# Design review: a nanobody against pyrroloquinoline quinone biosynthesis protein

The target is a bacterial pyrroloquinoline quinone biosynthesis protein, or possibly one domain of it.

Target sequence: MKRNSDFMLRDIAGEVVLVPTGQATQQFNGLITLNEVAAFIWKNLDEAGTREQLVKMILDEFEVDQKTAEADVDGFINALKEHDMIVE

Starting nanobody, numbered sequentially along the chain: EVQLAESGGGLVEPGGSLRLSCAASGRIFKIKEMGWGRQAPGKQRELVATIKKNKSIEYVDSVKGRFTISRDNAKNTVYLQMNSLKPEDTAVYYCNAMIVLSPNIKFESWGQGTQVTVSS

The two are predicted to dock like this:
Amino acid sequence: MKRNSDFMLRDIAGEVVLVPTGQATQQFNGLITLNEVAAFIWKNLDEAGTREQLVKMILDEFEVDQKTAEADVDGFINALKEHDMIVE
Amino acid sequence: EVQLAESGGGLVEPGGSLRLSCAASGRIFKIKEMGWGRQAPGKQRELVATIKKNKSIEYVDSVKGRFTISRDNAKNTVYLQMNSLKPEDTAVYYCNAMIVLSPNIKFESWGQGTQVTVSS
Repeated sequence: MKRNSDFMLRDIAGEVVLVPTGQATQQFNGLITLNEVAAFIWKNLDEAGTREQLVKMILDEFEVDQKTAEADVDGFINALKEHDMIVE
Repeated sequence: EVQLAESGGGLVEPGGSLRLSCAASGRIFKIKEMGWGRQAPGKQRELVATIKKNKSIEYVDSVKGRFTISRDNAKNTVYLQMNSLKPEDTAVYYCNAMIVLSPNIKFESWGQGTQVTVSS
């Protein structure tokens, strides 16, 4: 899986946002704000490529247990899929 | 998805009043707060008023005491009562909503806008 290229990442005043472009503007007419964990997943999504690698990266970066890391990754990925923000 | 539909704009004389409405439909349970922004010709869009689900309210200073935001949670509708209108209030008024896509992702949605013109 990888990021939909119609969403451009920007750091604005310490907040990480996605700016919709191209066809994404048909669904989103404003900015999408990511918290710290979501921003980390998004930035590493193409390199990781898999759920399992993302979970591993979360465990290495954050002070969380396996179950929490899996829940965060799964919840975030499911939201991205629901809104066409990733390409399988 | 959440859809926002504005109504109530129009032409009014200075000192007059208008009441804007915005109905939300779709995935309304994801809405954290609603509000109004406006964009005058040649200017950037600015937030005017916001109201949270718990009815906590904020206004921009230029409209305090003249504009009143209210929310009917049963109808998923936000209202903007605009009194003592001035020519400088002329703008396209946009309904907005802050939508939670997940605990980690928020999205700000905007309506199509309704024109308010205050003409002397």

All structures and binding outcomes here are computational estimates, and none has been measured.

## CDR3 side chains and the hydrophobic patch

Step 1 changes binder Leu101 to Ile and Ile105 to Leu, and the binder bearing both is predicted to underperform the starting design. In that design, Leu101 rests against target Phe28 and His83, and Ile105 against target Leu34 and Phe76. The variant cannot be placed reliably on the target, so there are no new contacts to compare. Both changes only move a branch point, which suggests that shape matters as well as hydrophobicity at one or both positions. The starting design remains the parent sequence, the best so far and the basis for the next step.

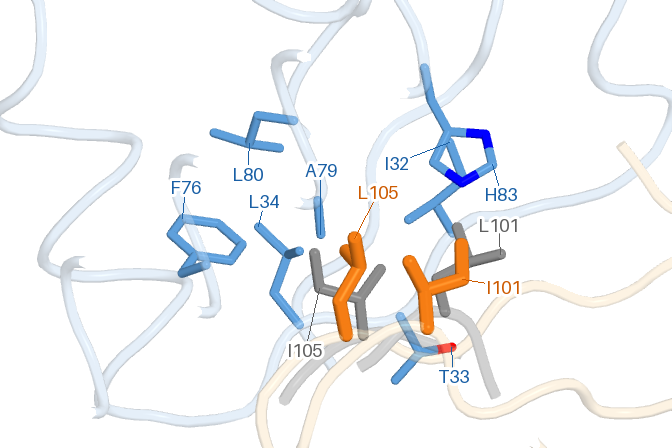
Binder Ile105 to Leu and Leu101 to Ile, with old side chains in gray, new ones in orange and target residues, including Leu34, Phe76 and His83, in blue. Each close-up shows one of several predicted models, with close polar atoms joined by dashes; the discussion ignores those that don't recur across predictions.

Step 2 changes binder Ile105 to Met and Phe107 to His, and the computed outcome is a more stable complex. Met105 keeps the contacts with target Leu34 and Phe76 and extends to Ile32, Ala79, Leu80 and Met85. His107 lies against target Phe28 and Gly30 as the phenylalanine does, but also touches Ile32 and hydrogen bonds to the Gly30 backbone. Elsewhere, binder Arg27 comes to meet target Glu82.

A long, flexible methionine plausibly fits the hydrophobic patch between the target's strand and helix, while histidine offers a flat ring that can also satisfy a polar backbone group. The gain cannot be divided between them, and both enter the parent sequence.

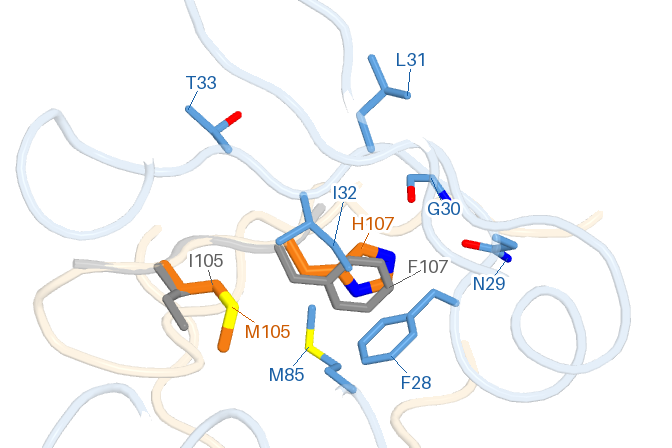
Binder Ile105 to Met and Phe107 to His, with target Phe28, Gly30, Ile32 and Met85.

Step 3 changes binder Leu101 to Lys and Pro103 to Val, and the predicted strength of binding shrinks sharply. In the parent sequence, Leu101 meets target Phe28 and His83, while Pro103 only grazes target Asn35. The variant has no dependable bound structure. A charge in place of a hydrophobic contact could be costly, as could a different loop shape without the proline. Neither change is kept.

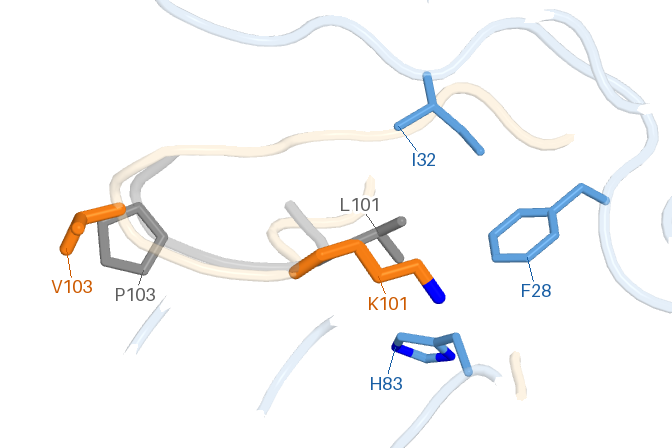
Binder Leu101 to Lys and Pro103 to Val, with target Phe28, Ile32 and His83.

Step 4 sets a variant with binder Phe29 to Thr and Pro103 to Asn against the parent sequence, and its modelled binding is about the same. Phe29, in CDR1, leans on target His83, whereas Thr29 has no consistent partner. Asn103 brushes target Asn35 as lightly as the proline does. Neither the aromatic contact nor the proline ring appears essential, and the parent sequence stays as it is.

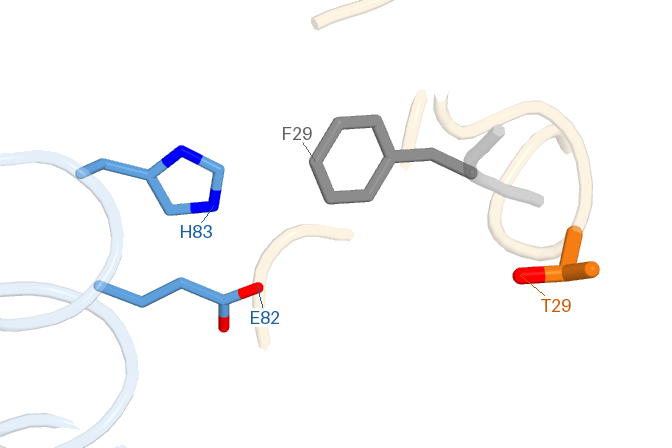
Binder Phe29 to Thr, with target Glu82 and His83.

Step 5 changes binder Phe29 to Leu and Met105 to Phe, giving a binder expected to underperform the parent sequence. Leu29 loses the contact with target His83. Phe105 retains most of the methionine's neighbors but no longer reaches target Leu80. Binder Lys106 also settles against target Thr33, and binder Glu1 leaves target Gln27. A rigid ring may follow the patch less closely than a flexible chain, although the change at 29 may contribute too. Both changes are dropped.

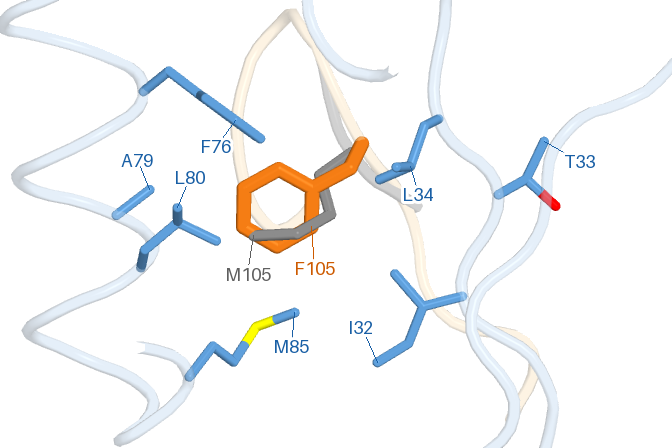
Binder Met105 to Phe, with target Ile32, Leu34, Phe76, Leu80 and Met85.

Step 6 changes binder Leu101 to Ile and Ser102 to Phe, and the predicted outcome is a greatly destabilized complex. Before the changes, Leu101 contacts target Phe28 and His83, and Ser102 just reaches target Ala79. Afterward, the binder's placement is uncertain. A bulky ring at 102 might crowd the target helix, or the branching of Ile101 might fit poorly. Ile101 also appears in step 1, but it is not tested alone in either step. The parent sequence is retained.

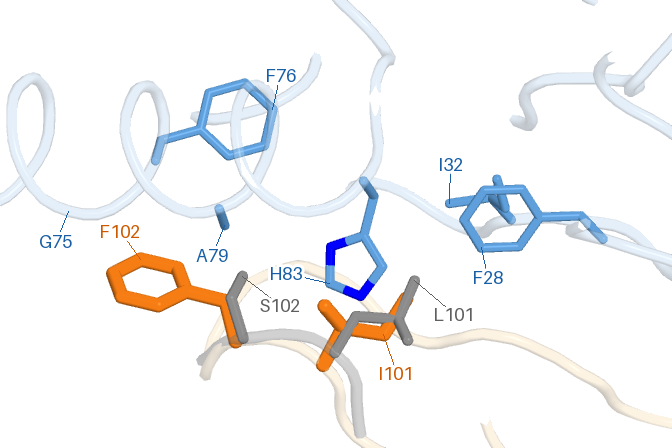
Binder Leu101 to Ile and Ser102 to Phe, with target Phe28, Phe76, Ala79 and His83.

Step 7 changes binder Met105 to Asn and Lys106 to Leu, and computed binding strength falls steeply. In the parent sequence, Met105 covers the hydrophobic patch and the Lys106 backbone hydrogen bonds to that of target Thr33. No trustworthy arrangement emerges for the variant. A short, polar amide would be expected to suit target Ile32, Leu34 and Phe76 poorly, though its effect cannot be separated from that of Leu106. Neither change goes forward.

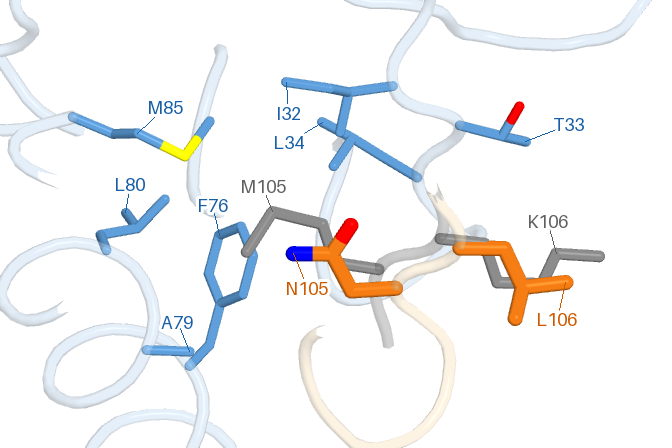
Binder Met105 to Asn and Lys106 to Leu, laid onto the pose of the parent sequence, with target Thr33, Leu34 and Phe76.

Step 8 compares a variant carrying binder Phe29 to Tyr and Met105 to Trp with the parent sequence, and its predicted binding is far inferior. The changes replace the residues that face target His83 and the hydrophobic patch, respectively, and the resulting complex is too uncertain to read contacts from. Tryptophan may be too large for the space methionine occupies, but Tyr29 cannot be ruled out. Phe29 and Met105 stay.

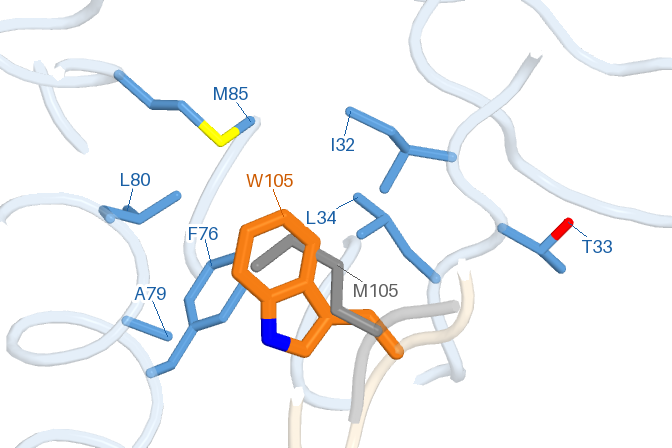
Binder Met105 to Trp, with target Ile32, Leu34, Phe76, Ala79 and Leu80.

## The backbone pairing from target Leu31 to Asn35

Step 9 changes binder Glu108 to Asp alone, and the binder bearing it is predicted to outperform the parent sequence. Either residue makes the same backbone hydrogen bond with target Leu31, so the contacts do not explain the gain. Aspartate keeps the negative charge on a shorter side chain, and any benefit may lie within the binder's own loop. Asp108 joins the parent sequence.

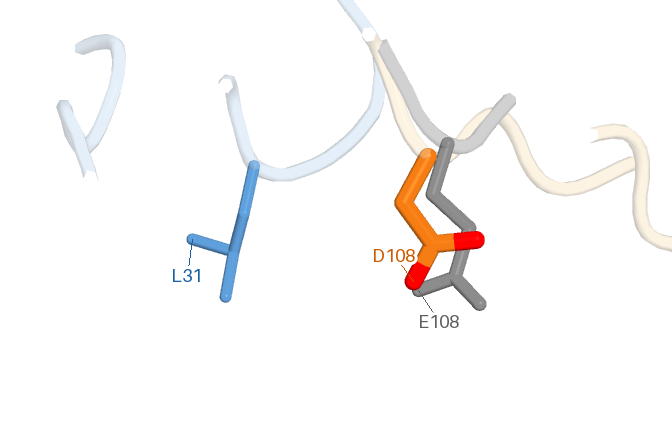
Binder Glu108 to Asp, with target Leu31.

Step 10 changes binder Glu33 to Ser and Asn104 to Gly, and the modelled outcome is a stabilized complex. Binder position 33 has no lasting target contact before or after. Gly104 gives up the asparagine's packing against target Asn35 but preserves the backbone hydrogen bond to it. Binder Glu1 also loses its contacts with target Gln27, Phe28 and His83.

The prediction therefore improves even as contacts disappear. Glycine can adopt backbone angles that strain other residues and may let the loop pair more easily, but this step does not isolate it from Ser33. Both are carried forward.

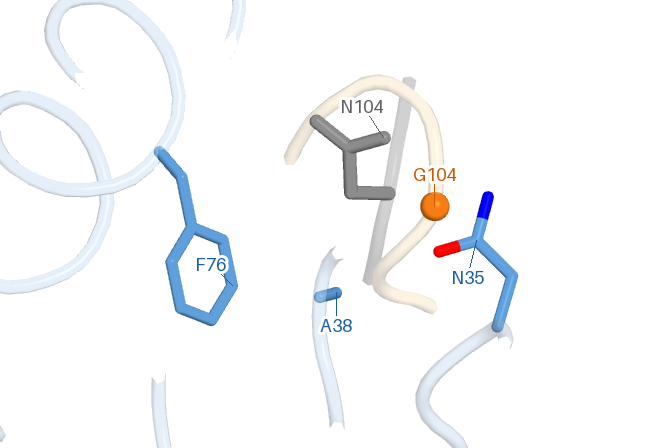
Binder Asn104 to Gly, with target Asn35, Ala38 and Phe76.

Step 11 changes binder Arg27 to Tyr and Lys106 to Gly, and the expected strength of binding shrinks. In the parent sequence, Arg27 forms a salt bridge with target Glu82, while the uncharged Tyr27 finds no regular partner. Gly106 keeps the backbone hydrogen bond with target Thr33. The cost could come from losing the charge pair, from loosening the middle of the paired segment with a glycine, or from both. The changes are discarded.

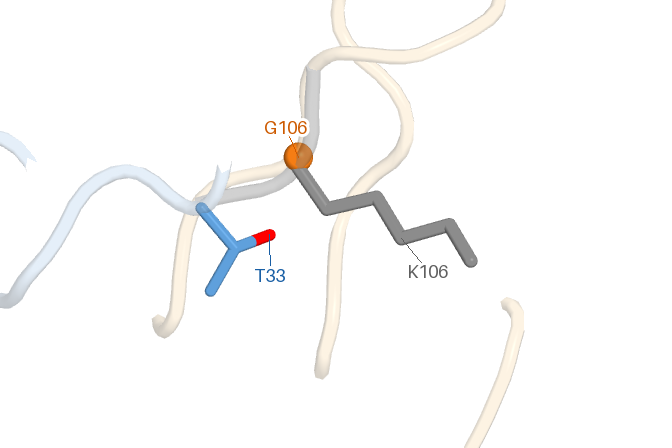
Binder Lys106 to Gly, with target Thr33.

## Positions in CDR2 and near the base of CDR3

Step 12 sets binder Ile57 to Thr against the parent sequence, and the variant's computed binding is essentially indistinguishable. Neither residue at this CDR2 position holds a contact with the target, which probably explains why a smaller, more polar side chain matters so little. The parent sequence keeps Ile57.

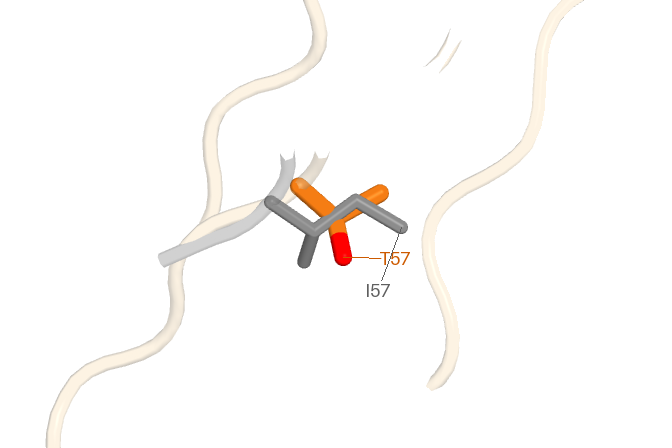
Binder Ile57 to Thr, with no target residue close enough to be drawn.

Step 13 changes binder Val100 to Leu, and this binder is predicted to perform like the parent sequence. Although position 100 adjoins binder Leu101, neither valine nor leucine engages the target steadily, so the extra carbon apparently has nothing to add. Val100 remains.

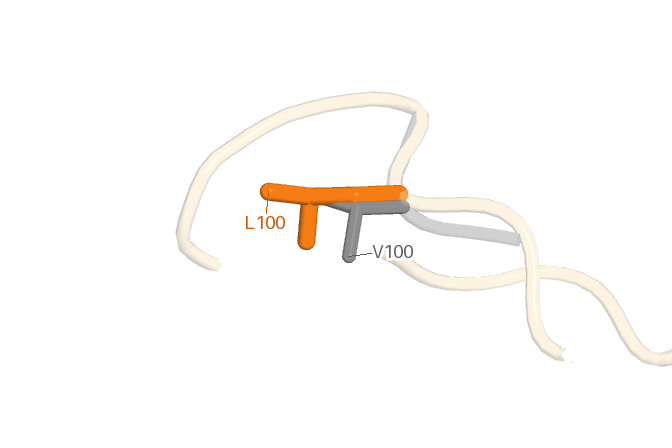
Binder Val100 to Leu, with no target residue within drawing range.

## The CDR3 loop and the target helices

Step 14 changes binder Gly104 to Ile alone, and the computed outcome is a less stable complex. Ile104 keeps the backbone hydrogen bond with target Asn35 and adds packing against target Asn35, Ala38 and Phe76. Binder Lys106 also gains contact with target Thr33. The added contacts bring no net benefit, perhaps because the loop needs the backbone freedom or small size of glycine here. The change is not kept.

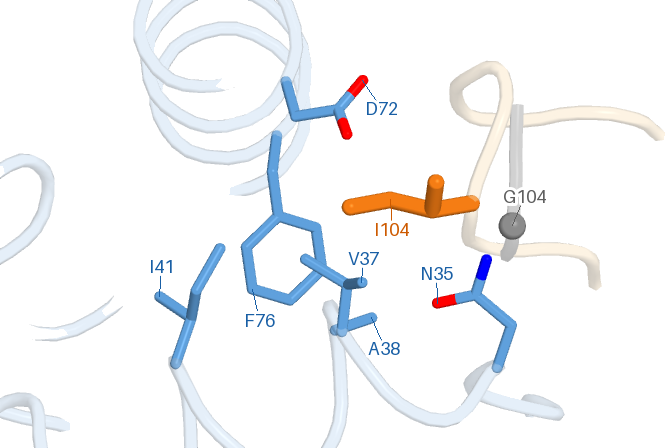
Binder Gly104 to Ile, with target Asn35, Ala38, Asp72 and Phe76.

Step 15 changes binder Ser102 to Met and Gly104 to Leu, and predicted binding weakens. Where Ser102 only skims target Phe76 and Ala79, Met102 lies against both and against Gly75. Leu104 holds the backbone bond to target Asn35 and presses on Asn35 and Asp72. Meanwhile, binder Leu101 loses touch with target His83. The larger side chains may shift the loop, trading an existing contact for less useful ones. The parent sequence is unchanged.

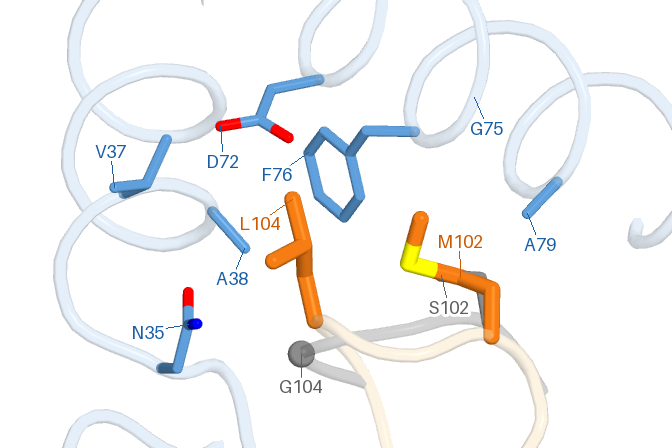
Binder Gly104 to Leu and Ser102 to Met, with target Asn35, Asp72, Gly75, Phe76 and Ala79.

Step 16 compares a variant carrying binder Lys30 to His and Leu101 to Phe with the parent sequence, and its modelled binding is much the same. Lys30 has only a glancing contact with target Glu82 and His83, which His30 does not maintain. Phe101 still meets target Phe28 and His83 and adds Met85. Binder Glu1 regains target Gln27, Phe28 and His83, while binder Trp110 loses its backbone hydrogen bond to target Asn29. Gains and losses may cancel, and an aromatic ring seems tolerable at 101 in this pairing. Neither change is adopted.

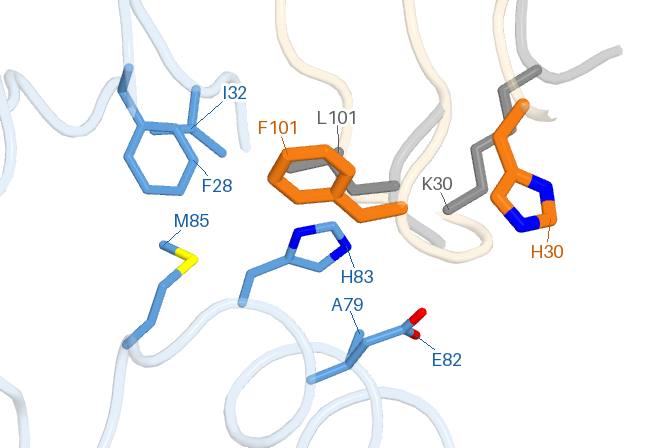
Binder Leu101 to Phe and Lys30 to His, with target Phe28, Glu82, His83 and Met85.

Step 17 changes binder Gly104 to Val and Lys106 to Gly, and the binder bearing them is expected to underperform the parent sequence by a wide margin. The backbone hydrogen bonds with target Asn35 and Thr33 persist, and Val104 adds contact with target Asn35, Ala38 and Phe76. Those contacts do not account for so large a drop. One reading, consistent with steps 11 and 14, is that the loop benefits from flexibility at 104 and restraint at 106, and this variant reverses the arrangement. Both changes are dropped.

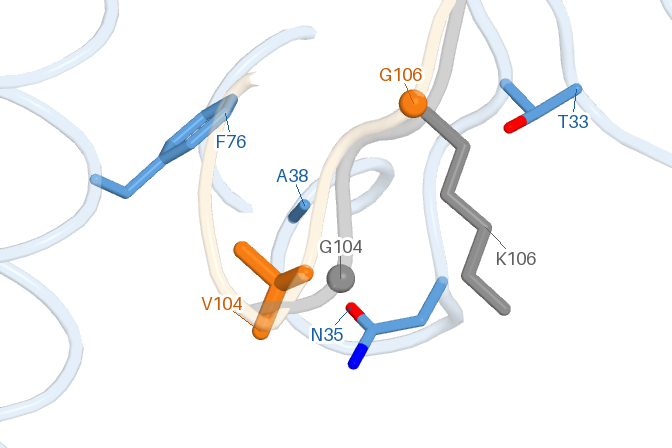
Binder Gly104 to Val and Lys106 to Gly, with target Thr33, Asn35, Ala38 and Phe76.

Step 18 changes binder Ser102 to Arg and His107 to Lys, and the predicted outcome is a much less stable complex. In the parent sequence, Ser102 sits lightly by target Phe76 and Ala79. His107 nestles among target Phe28, Gly30 and Ile32 and bonds to the Gly30 backbone. The variant has no well-defined position on the target. Both changes bring long, positively charged side chains to largely nonpolar surfaces, and lysine also lacks the ring, so either could be responsible. The parent sequence stands.

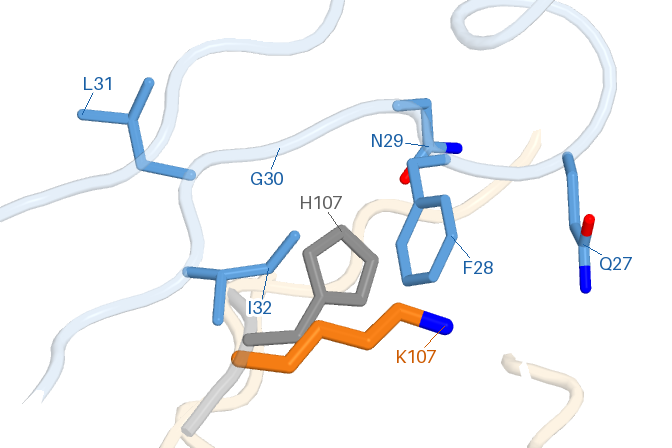
Binder His107 to Lys, with target Phe28, Gly30 and Ile32.

Step 19 changes binder Gly104 to Leu alone, and the computed strength of binding shrinks. Leu104 preserves the backbone hydrogen bond with target Asn35 and gains contact with target Asn35, Asp72 and Phe76. This isolates one of the changes in step 15 and shows that it is unfavorable even without Met102. Leucine branches farther from the backbone than isoleucine or valine, so the difficulty probably lies in bulk or lost flexibility more than in the branching pattern. Gly104 stays.

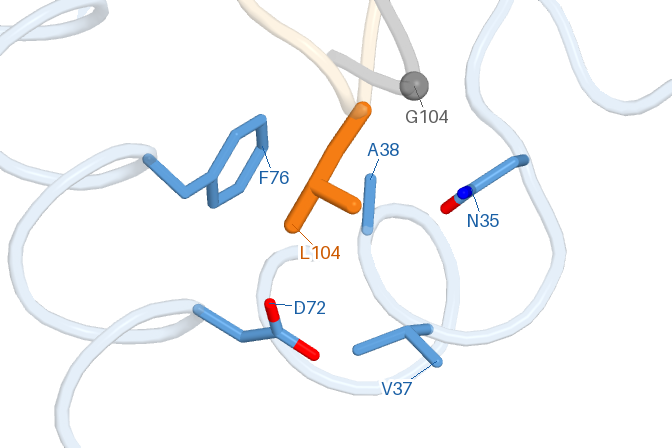
Binder Gly104 to Leu, with target Asn35, Ala38, Asp72 and Phe76.

## The whole interface

The best design overall is the one from step 10, which carries Glu33 to Ser, Asn104 to Gly, Ile105 to Met, Phe107 to His and Glu108 to Asp. It is predicted to bind far better than the starting design, with moderate confidence in the modelled interface.

Final sequence: EVQLAESGGGLVEPGGSLRLSCAASGRIFKIKSMGWGRQAPGKQRELVATIKKNKSIEYVDSVKGRFTISRDNAKNTVYLQMNSLKPEDTAVYYCNAMIVLSPGMKHDSWGQGTQVTVSS

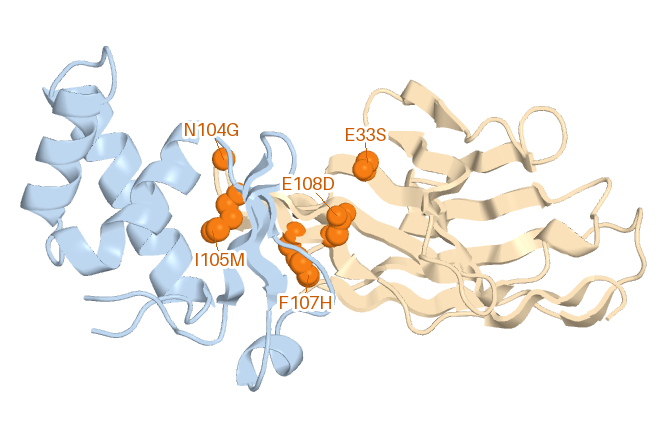
The whole final complex, with the target in pale blue, the binder in pale orange and the side chains that differ from the start as orange spheres.

The predictions favor a CDR3 that pairs backbone to backbone with the target's strand and its flanking residues. Binder Gly104, Lys106 and Asp108 bond to target Asn35, Thr33 and Leu31, respectively, and framework Trp110 continues the line to target Asn29. Side chains matter even where these bonds persist: glycine is preferred to isoleucine or leucine at 104, and aspartate to glutamate at 108.

Around that pairing, the favored design has a flexible, hydrophobic methionine at 105, spanning target Ile32, Leu34, Phe76, Ala79, Leu80 and Met85. At 107 it has a histidine ring that can hydrogen bond to the backbone of target Gly30. Leucine at 101, or possibly phenylalanine, covers target Phe28 and His83, and arginine at 27 pairs with target Glu82. These preferences come from paired changes and are less certain individually.

The predictions argue against adding bulk at binder position 104 just to gain contacts. With the same caution about paired changes, they disfavor Leu, Phe, Trp or Asn at 105, Ile or Lys at 101, large residues at 102, Gly at 106 and Lys at 107. The modest changes at 57 and 100, which lack steady target contacts, offer no predicted gain.